# Nanobody mutations against a predicted transcriptional regulator

The target is a predicted transcriptional regulator from Rikenellaceae, or possibly one domain of it.

Target sequence: MNTKITELTRGEEEIMQILWRLGDAVVNDIIARTDEPHPKYTTVATFLKILENKGFVSHTAEGKSHRYFPLIGREEYARGVMSSMLSSYFDGSLAQLVSFFSRHENISAREMDEILEIMRNAKK

Starting nanobody, numbered sequentially along the chain: QVQLQESGGGLVQAGGSLRLSCAASRSFPFGFAVNWYRQPPGMQRELVATITSDGKTYYADSVKGRFTISRDRARNTVYLQMNSLKPEDTGVYYCNALRIELRELGKQNYWGQGTQVTVSS

Modelled complex:
């Protein structure tokens, strides 16, 4: 399987996180949810156009403005990111990911037992 | 790859109902959002309704409460139920299926040929 993440800039991803939280929004609603200093209206509108061209968002008309919404859910995007990380850094192997954390993190024996029990119970 | 075919358009009196269908030549795999657009005579094409890849629905203000988008995965078909039709709903209705290529820069974007809806007063 060939999986790659569609590249989002930091600003684009910030807007997606806001839209996933709000469900849908006009530009001013998005601005209100950013950290200070707030971006200019035109900056957010430009990111939304880029995201729309990439297929991440769409809009409906609301008066003279647009109401934007995500076309892909946050969970689906997160699965793509996880799959890409596994492919790029762990040869697509969940076992290698778990091995990495056991070598480079302080995973307790209790936590390891919990992980193994979760995986045993998911096996069919 | 995916071919989309709309059906169910036609002439209907104001207040009536139509159900549009958008049939896909292959399964809609996970990751596809499906949109209905319409193009009124002499006007720009506008989004009418969306069902997102994770099943959420969105509607233009002009059709909320009257139109319902739904998906039948077993039949590889998306429907647009249009109730309480108005002359302003007249136009060519297009089905659009869109998927982000999460592994590649780009997207899969498919359009149907369109189906005419005419609402007489």

All structures here are computed, and every effect on binding comes from a calculated interface score, not from an experiment.

## Variant 1: G31->V

What happens when G31, in the nanobody's CDR1, becomes valine?

Result: G31->V is predicted to be harmful. Neither the starting design nor this variant settles into a reliable position on the target, so contacts cannot explain the difference. The starting design remains the current lead.

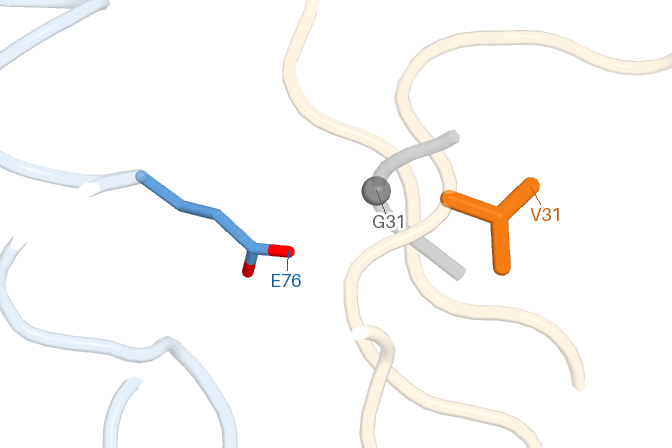
G31->V is shown near target E76, with the old side chain in gray, the new one in orange and target residues in blue. Throughout, dashed lines are the polar contacts of just the one model drawn; some don't hold up in repeat predictions, and the text doesn't count them.

## Variant 2: Y58->H

How does histidine compare with tyrosine at position 58 in CDR2?

Result: With Y58->H, computed binding goes up. The model now places the nanobody with confidence, and H58 rests against F69 on a target strand. Histidine keeps a flat aromatic face in a smaller ring, which may fit better beside phenylalanine, although there is no trustworthy tyrosine pose for comparison. This variant becomes the current lead.

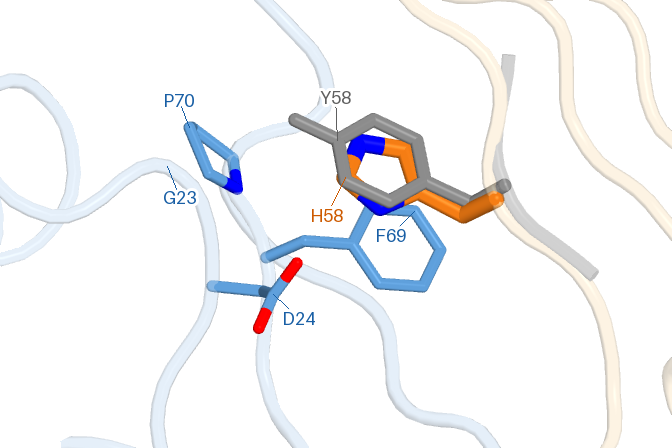
Y58->H is shown with target G23, D24, F69 and P70.

## Variant 3: L105->G

What follows from removing the side chain of L105 in CDR3?

Result: L105->G is predicted to stabilize the complex. The leucine only grazes target K4 and E7, so it has little packing to lose. Glycine lightly touches target T3, and the nanobody's R103 gains a hydrogen bond to target S83. Less bulk and a more flexible backbone may let the loop settle against the target. The mutation is carried forward.

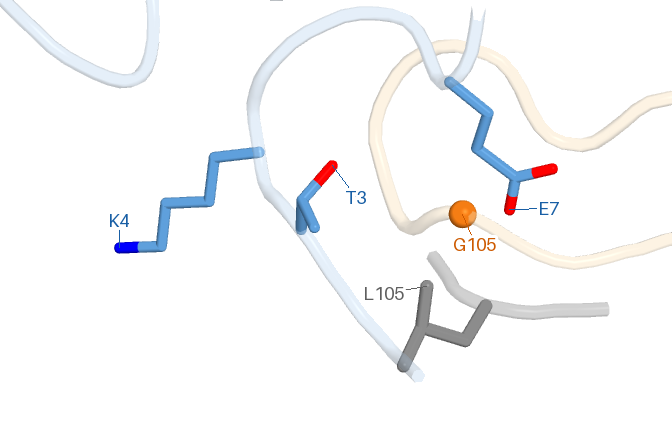
L105->G is shown with target T3, K4 and E7.

## Variant 4: K107->I

Can isoleucine stand in for K107 in CDR3?

Result: K107->I is predicted to be severely damaging. In the current lead, the lysine donates a hydrogen bond to the backbone of N53, in a target helix. Isoleucine has no side-chain donor, and the variant cannot be placed reliably, which suggests that this bond helps anchor the loop. K107 stays.

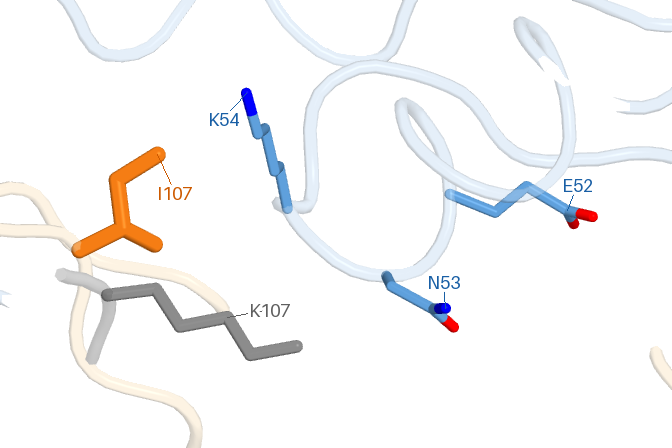
K107->I is shown with target E52, N53 and K54, the variant laid onto the earlier design's pose.

## Variant 5: K107->T

How does threonine, a small polar residue, fare at the same position?

Result: K107->T is far inferior by the score. Threonine does form a hydrogen bond, but to the backbone of target K54 instead of N53. Simply having a donor is therefore not enough, and lysine's reach, its positive charge or both probably matter. The current lead is unchanged.

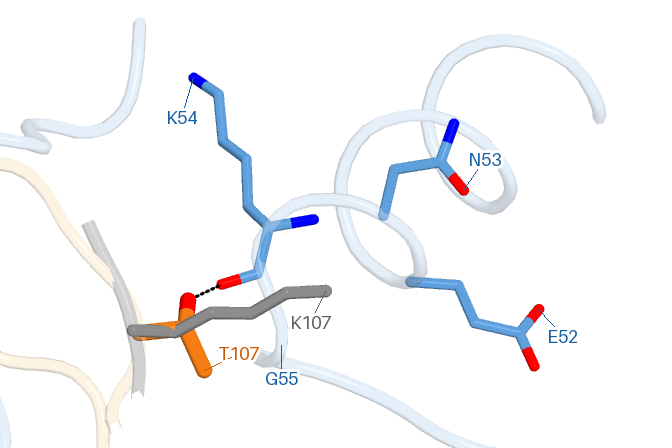
K107->T is shown with target E52, N53, K54 and G55.

## Variant 6: L102->G

What is the effect of replacing L102 in CDR3 with glycine?

Result: Computed binding goes down sharply with L102->G. The leucine nestles among target F56, I72, Y77 and G80, a largely nonpolar patch, whereas glycine only brushes target I5 and T6. The nanobody also loses the packing of I100 against target I72 and the bond from R103 to target S83. Unlike L105, this leucine appears to fill a hydrophobic site and support its neighbours, and it is retained.

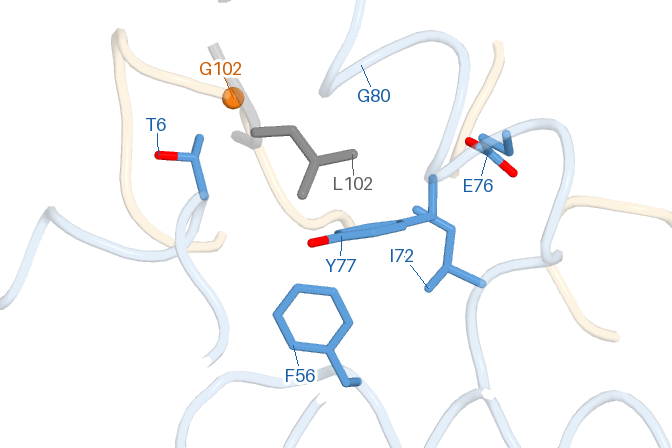
L102->G is shown with target T6, F56, I72, E76, Y77 and G80.

## Variant 7: G105->D

What does aspartate do in place of the glycine now at CDR3 position 105?

Result: G105->D is predicted to destabilize the complex. The light touch on target T3 disappears and aspartate finds no lasting partner, though the nanobody's L102 picks up contact with target I5. Since glycine outperforms both leucine and aspartate, this position may need smallness or backbone freedom. G105 is kept.

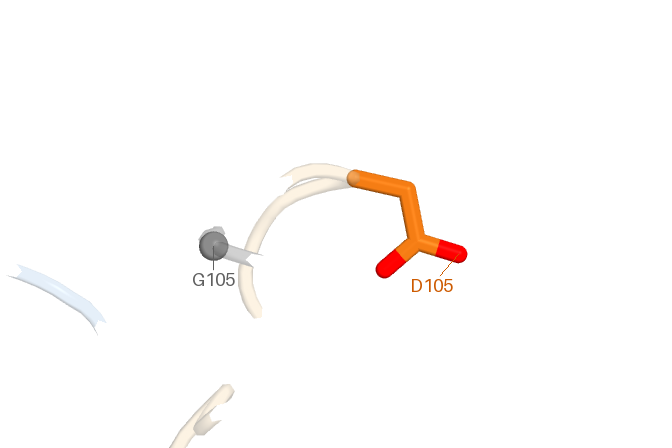
G105->D is shown with the old binder laid onto the new pose and no target residue close enough to be drawn.

## Variant 8: K56->R

Does it matter whether lysine or arginine occupies position 56 in CDR2?

Result: K56->R is predicted to be advantageous. Lysine makes no persistent contact, while arginine hydrogen-bonds to the backbone of target P70. The charge is the same, so the gain plausibly comes from arginine's slightly longer reach and its several donor groups. In the framework, D61 also gains a backbone-to-backbone hydrogen bond with target A61. This variant takes over as the current lead.

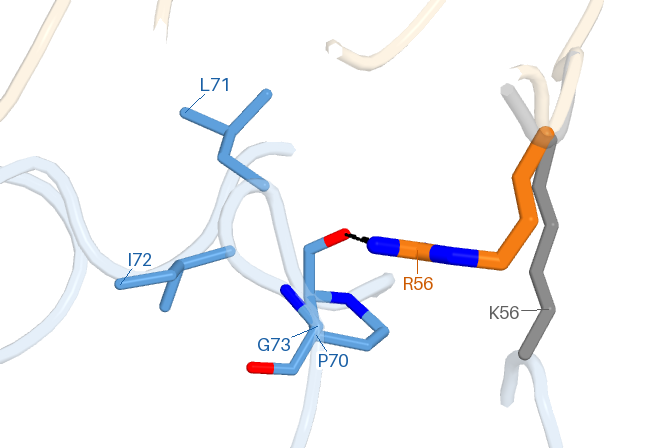
K56->R is shown with target P70, L71, I72 and G73.

## Variant 9: K107->I

With R56 in place, what does isoleucine do at CDR3 position 107?

Result: K107->I is again predicted to be very harmful. The lysine's bond to the backbone of target N53 is lost, and the model has no dependable pose for the variant. The added contact in CDR2 apparently cannot compensate, so lysine remains.

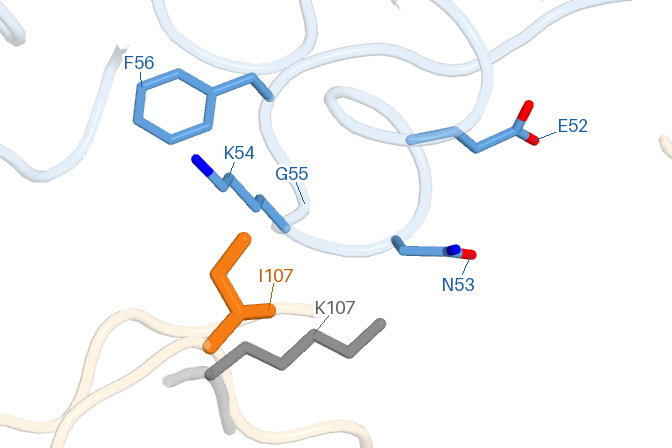
K107->I is shown with target E52, N53, K54, G55 and F56, the variant laid onto the earlier design's pose.

## Variant 10: K107->D

How does the complex respond to reversing the charge at position 107?

Result: K107->D is predicted to destabilize the complex greatly. Aspartate gives up the bond to target N53 and makes only glancing contact with target K54, while the nanobody's L102 slips off target I72. A short carboxylate cannot donate a hydrogen bond to a backbone carbonyl. Together with isoleucine and threonine, it points to a need for a long, positively charged donor. The current lead stands.

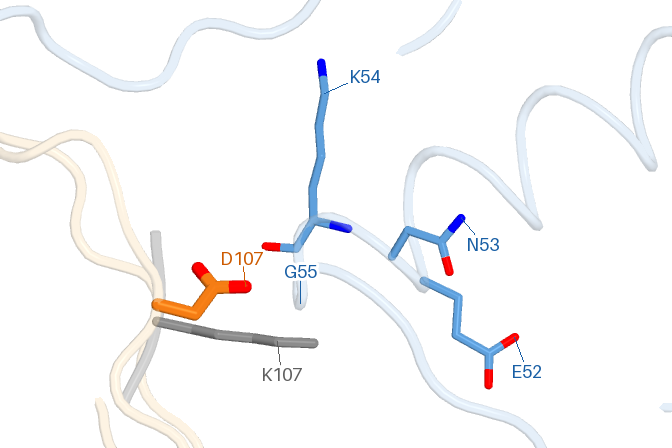
K107->D is shown with target E52, N53, K54 and G55.

## Variant 11: L102->M

What changes when methionine replaces L102 in CDR3?

Result: L102->M is predicted to be tolerated, with about the same score. Methionine keeps the packing against target Y77 and G80, loses that against I72, and forms a backbone hydrogen bond with target T6. The nanobody's R103 comes to lie against target T3 and bonds backbone to backbone with target K4. These additions bring no clear net gain, so the current lead keeps leucine.

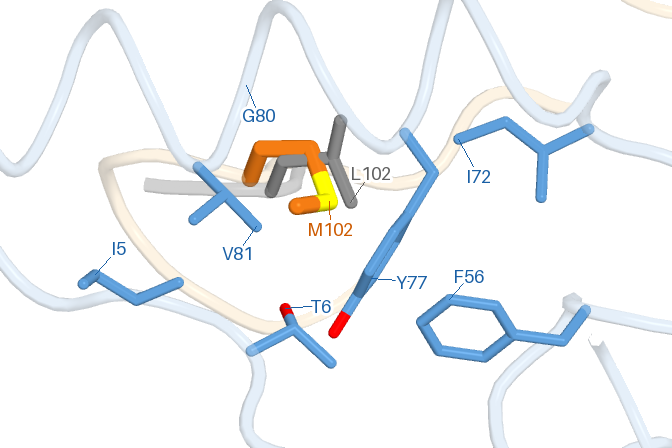
L102->M is shown with target I5, T6, F56, I72, Y77, G80 and V81.

## Variant 12: G106->I

What comes of putting isoleucine at G106 in CDR3?

Result: G106->I is predicted to be helpful. Glycine has no steady partner, whereas isoleucine leans against target N2. On either side, G105 and K107 gain backbone-to-backbone hydrogen bonds with target I5 and T3, respectively, and the nanobody's I100 shifts from target I72 to I5. Branched residues such as isoleucine favor an extended backbone, which may help CDR3 pair with the target's N-terminal strand. The mutation joins the current lead.

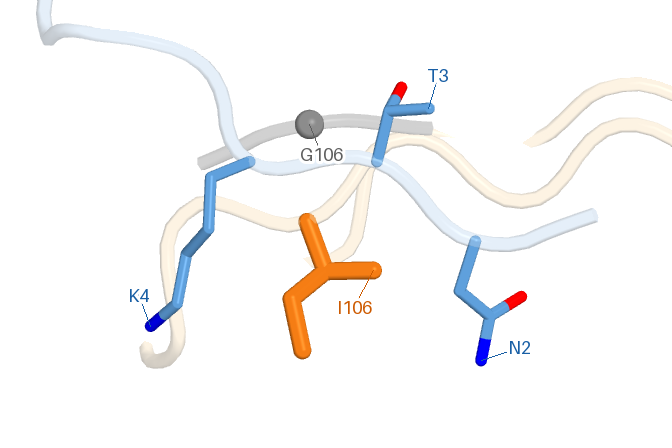
G106->I is shown with target N2, T3 and K4.

## Variant 13: R56->F

How does an aromatic ring compare with arginine at CDR2 position 56?

Result: R56->F is inferior by the score. Phenylalanine cannot make the hydrogen bond to the backbone of target P70 and finds no stable contact instead. Nearby, the nanobody's T52 gains packing with target F69, and its S53 gains hydrogen bonds to target L71. However, framework residues L47 and D61 lose their packing against target T60 and E62. Of the three residues tried here, only arginine bonds to P70, which may explain its advantage. R56 is retained.

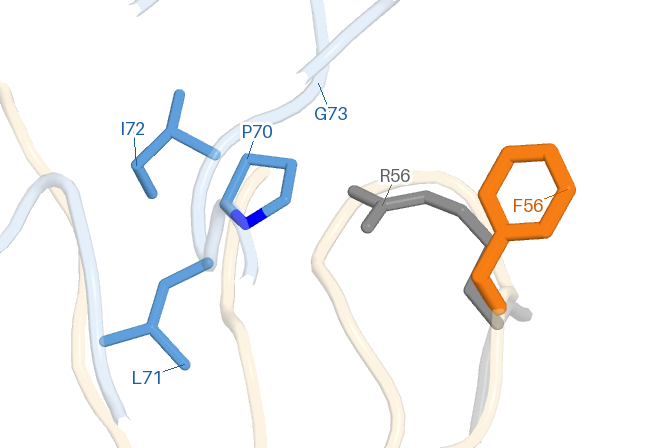
R56->F is shown with target P70, L71, I72 and G73.

## Variant 14: G31->R

What does arginine do at G31 in CDR1?

Result: G31->R is predicted to be harmless, leaving computed binding about level. Glycine just skims target E76. Arginine lies against that residue but also brings its positive charge close to target R79, so added contact and repulsion may cancel. The current lead keeps glycine.

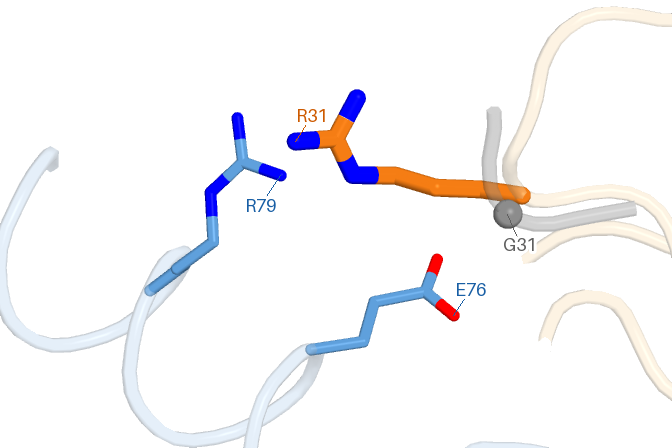
G31->R is shown with target E76 and R79.

## Variant 15: L102->M

With I106 present, how does methionine fare at CDR3 position 102?

Result: L102->M is neither superior nor inferior by the score. Both side chains sit against target F56, Y77 and G80. The patch seems to accept either of these similarly sized nonpolar residues, and leucine stays.

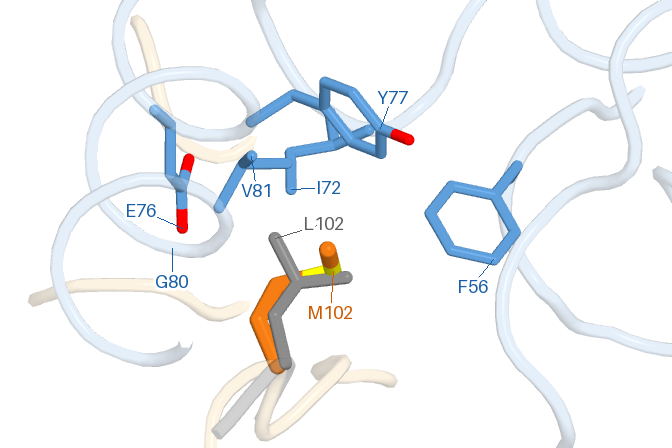
L102->M is shown with target F56, I72, E76, Y77, G80 and V81.

## The best design and what the target favors

The best design is variant 12, which carries K56->R + Y58->H + L105->G + G106->I. It is far superior to the start by the score, and its interface is modelled with confidence.

Final sequence: QVQLQESGGGLVQAGGSLRLSCAASRSFPFGFAVNWYRQPPGMQRELVATITSDGRTHYADSVKGRFTISRDRARNTVYLQMNSLKPEDTGVYYCNALRIELREGIKQNYWGQGTQVTVSS

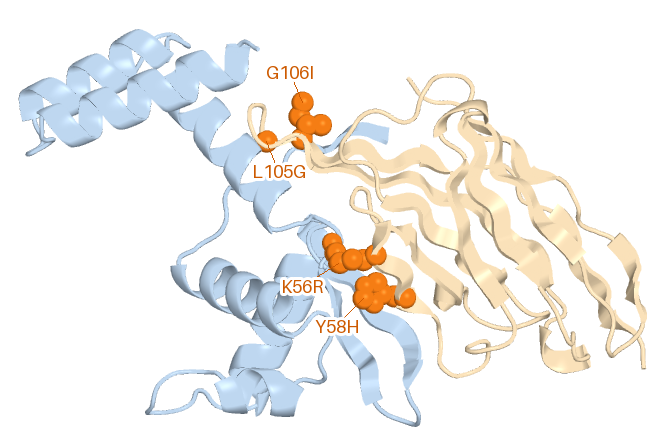
The whole final complex is shown with the target in pale blue, the binder in pale orange and the side chains that differ from the start as orange spheres.

In CDR3, the predictions favor a medium-sized nonpolar residue, leucine or methionine, at 102 against target F56, Y77 and G80, with I100 covering target I5, G55 and F56. They favor lysine at 107, reaching the backbone of target N53. Glycine at 105 and isoleucine at 106 suit a stretch in which the backbones of G105, K107 and N109 pair with target I5, T3 and M1.

In CDR2, the predictions favor arginine at 56, bonding to the backbone of target P70, and histidine at 58, against target F69. Several other modelled contacts are not tested by mutation: the nanobody's L47 and T50 on target F69, its A33 and T52 on target L71, and its F30 and S53 at target E76.

The predictions weigh most heavily against removing the side chain at 102 or replacing K107 with isoleucine, threonine or aspartate. They also disfavor leucine or aspartate at 105 and phenylalanine at 56. At 31, arginine brings no computed gain, and valine is inferior in a comparison that lacks a reliable pose.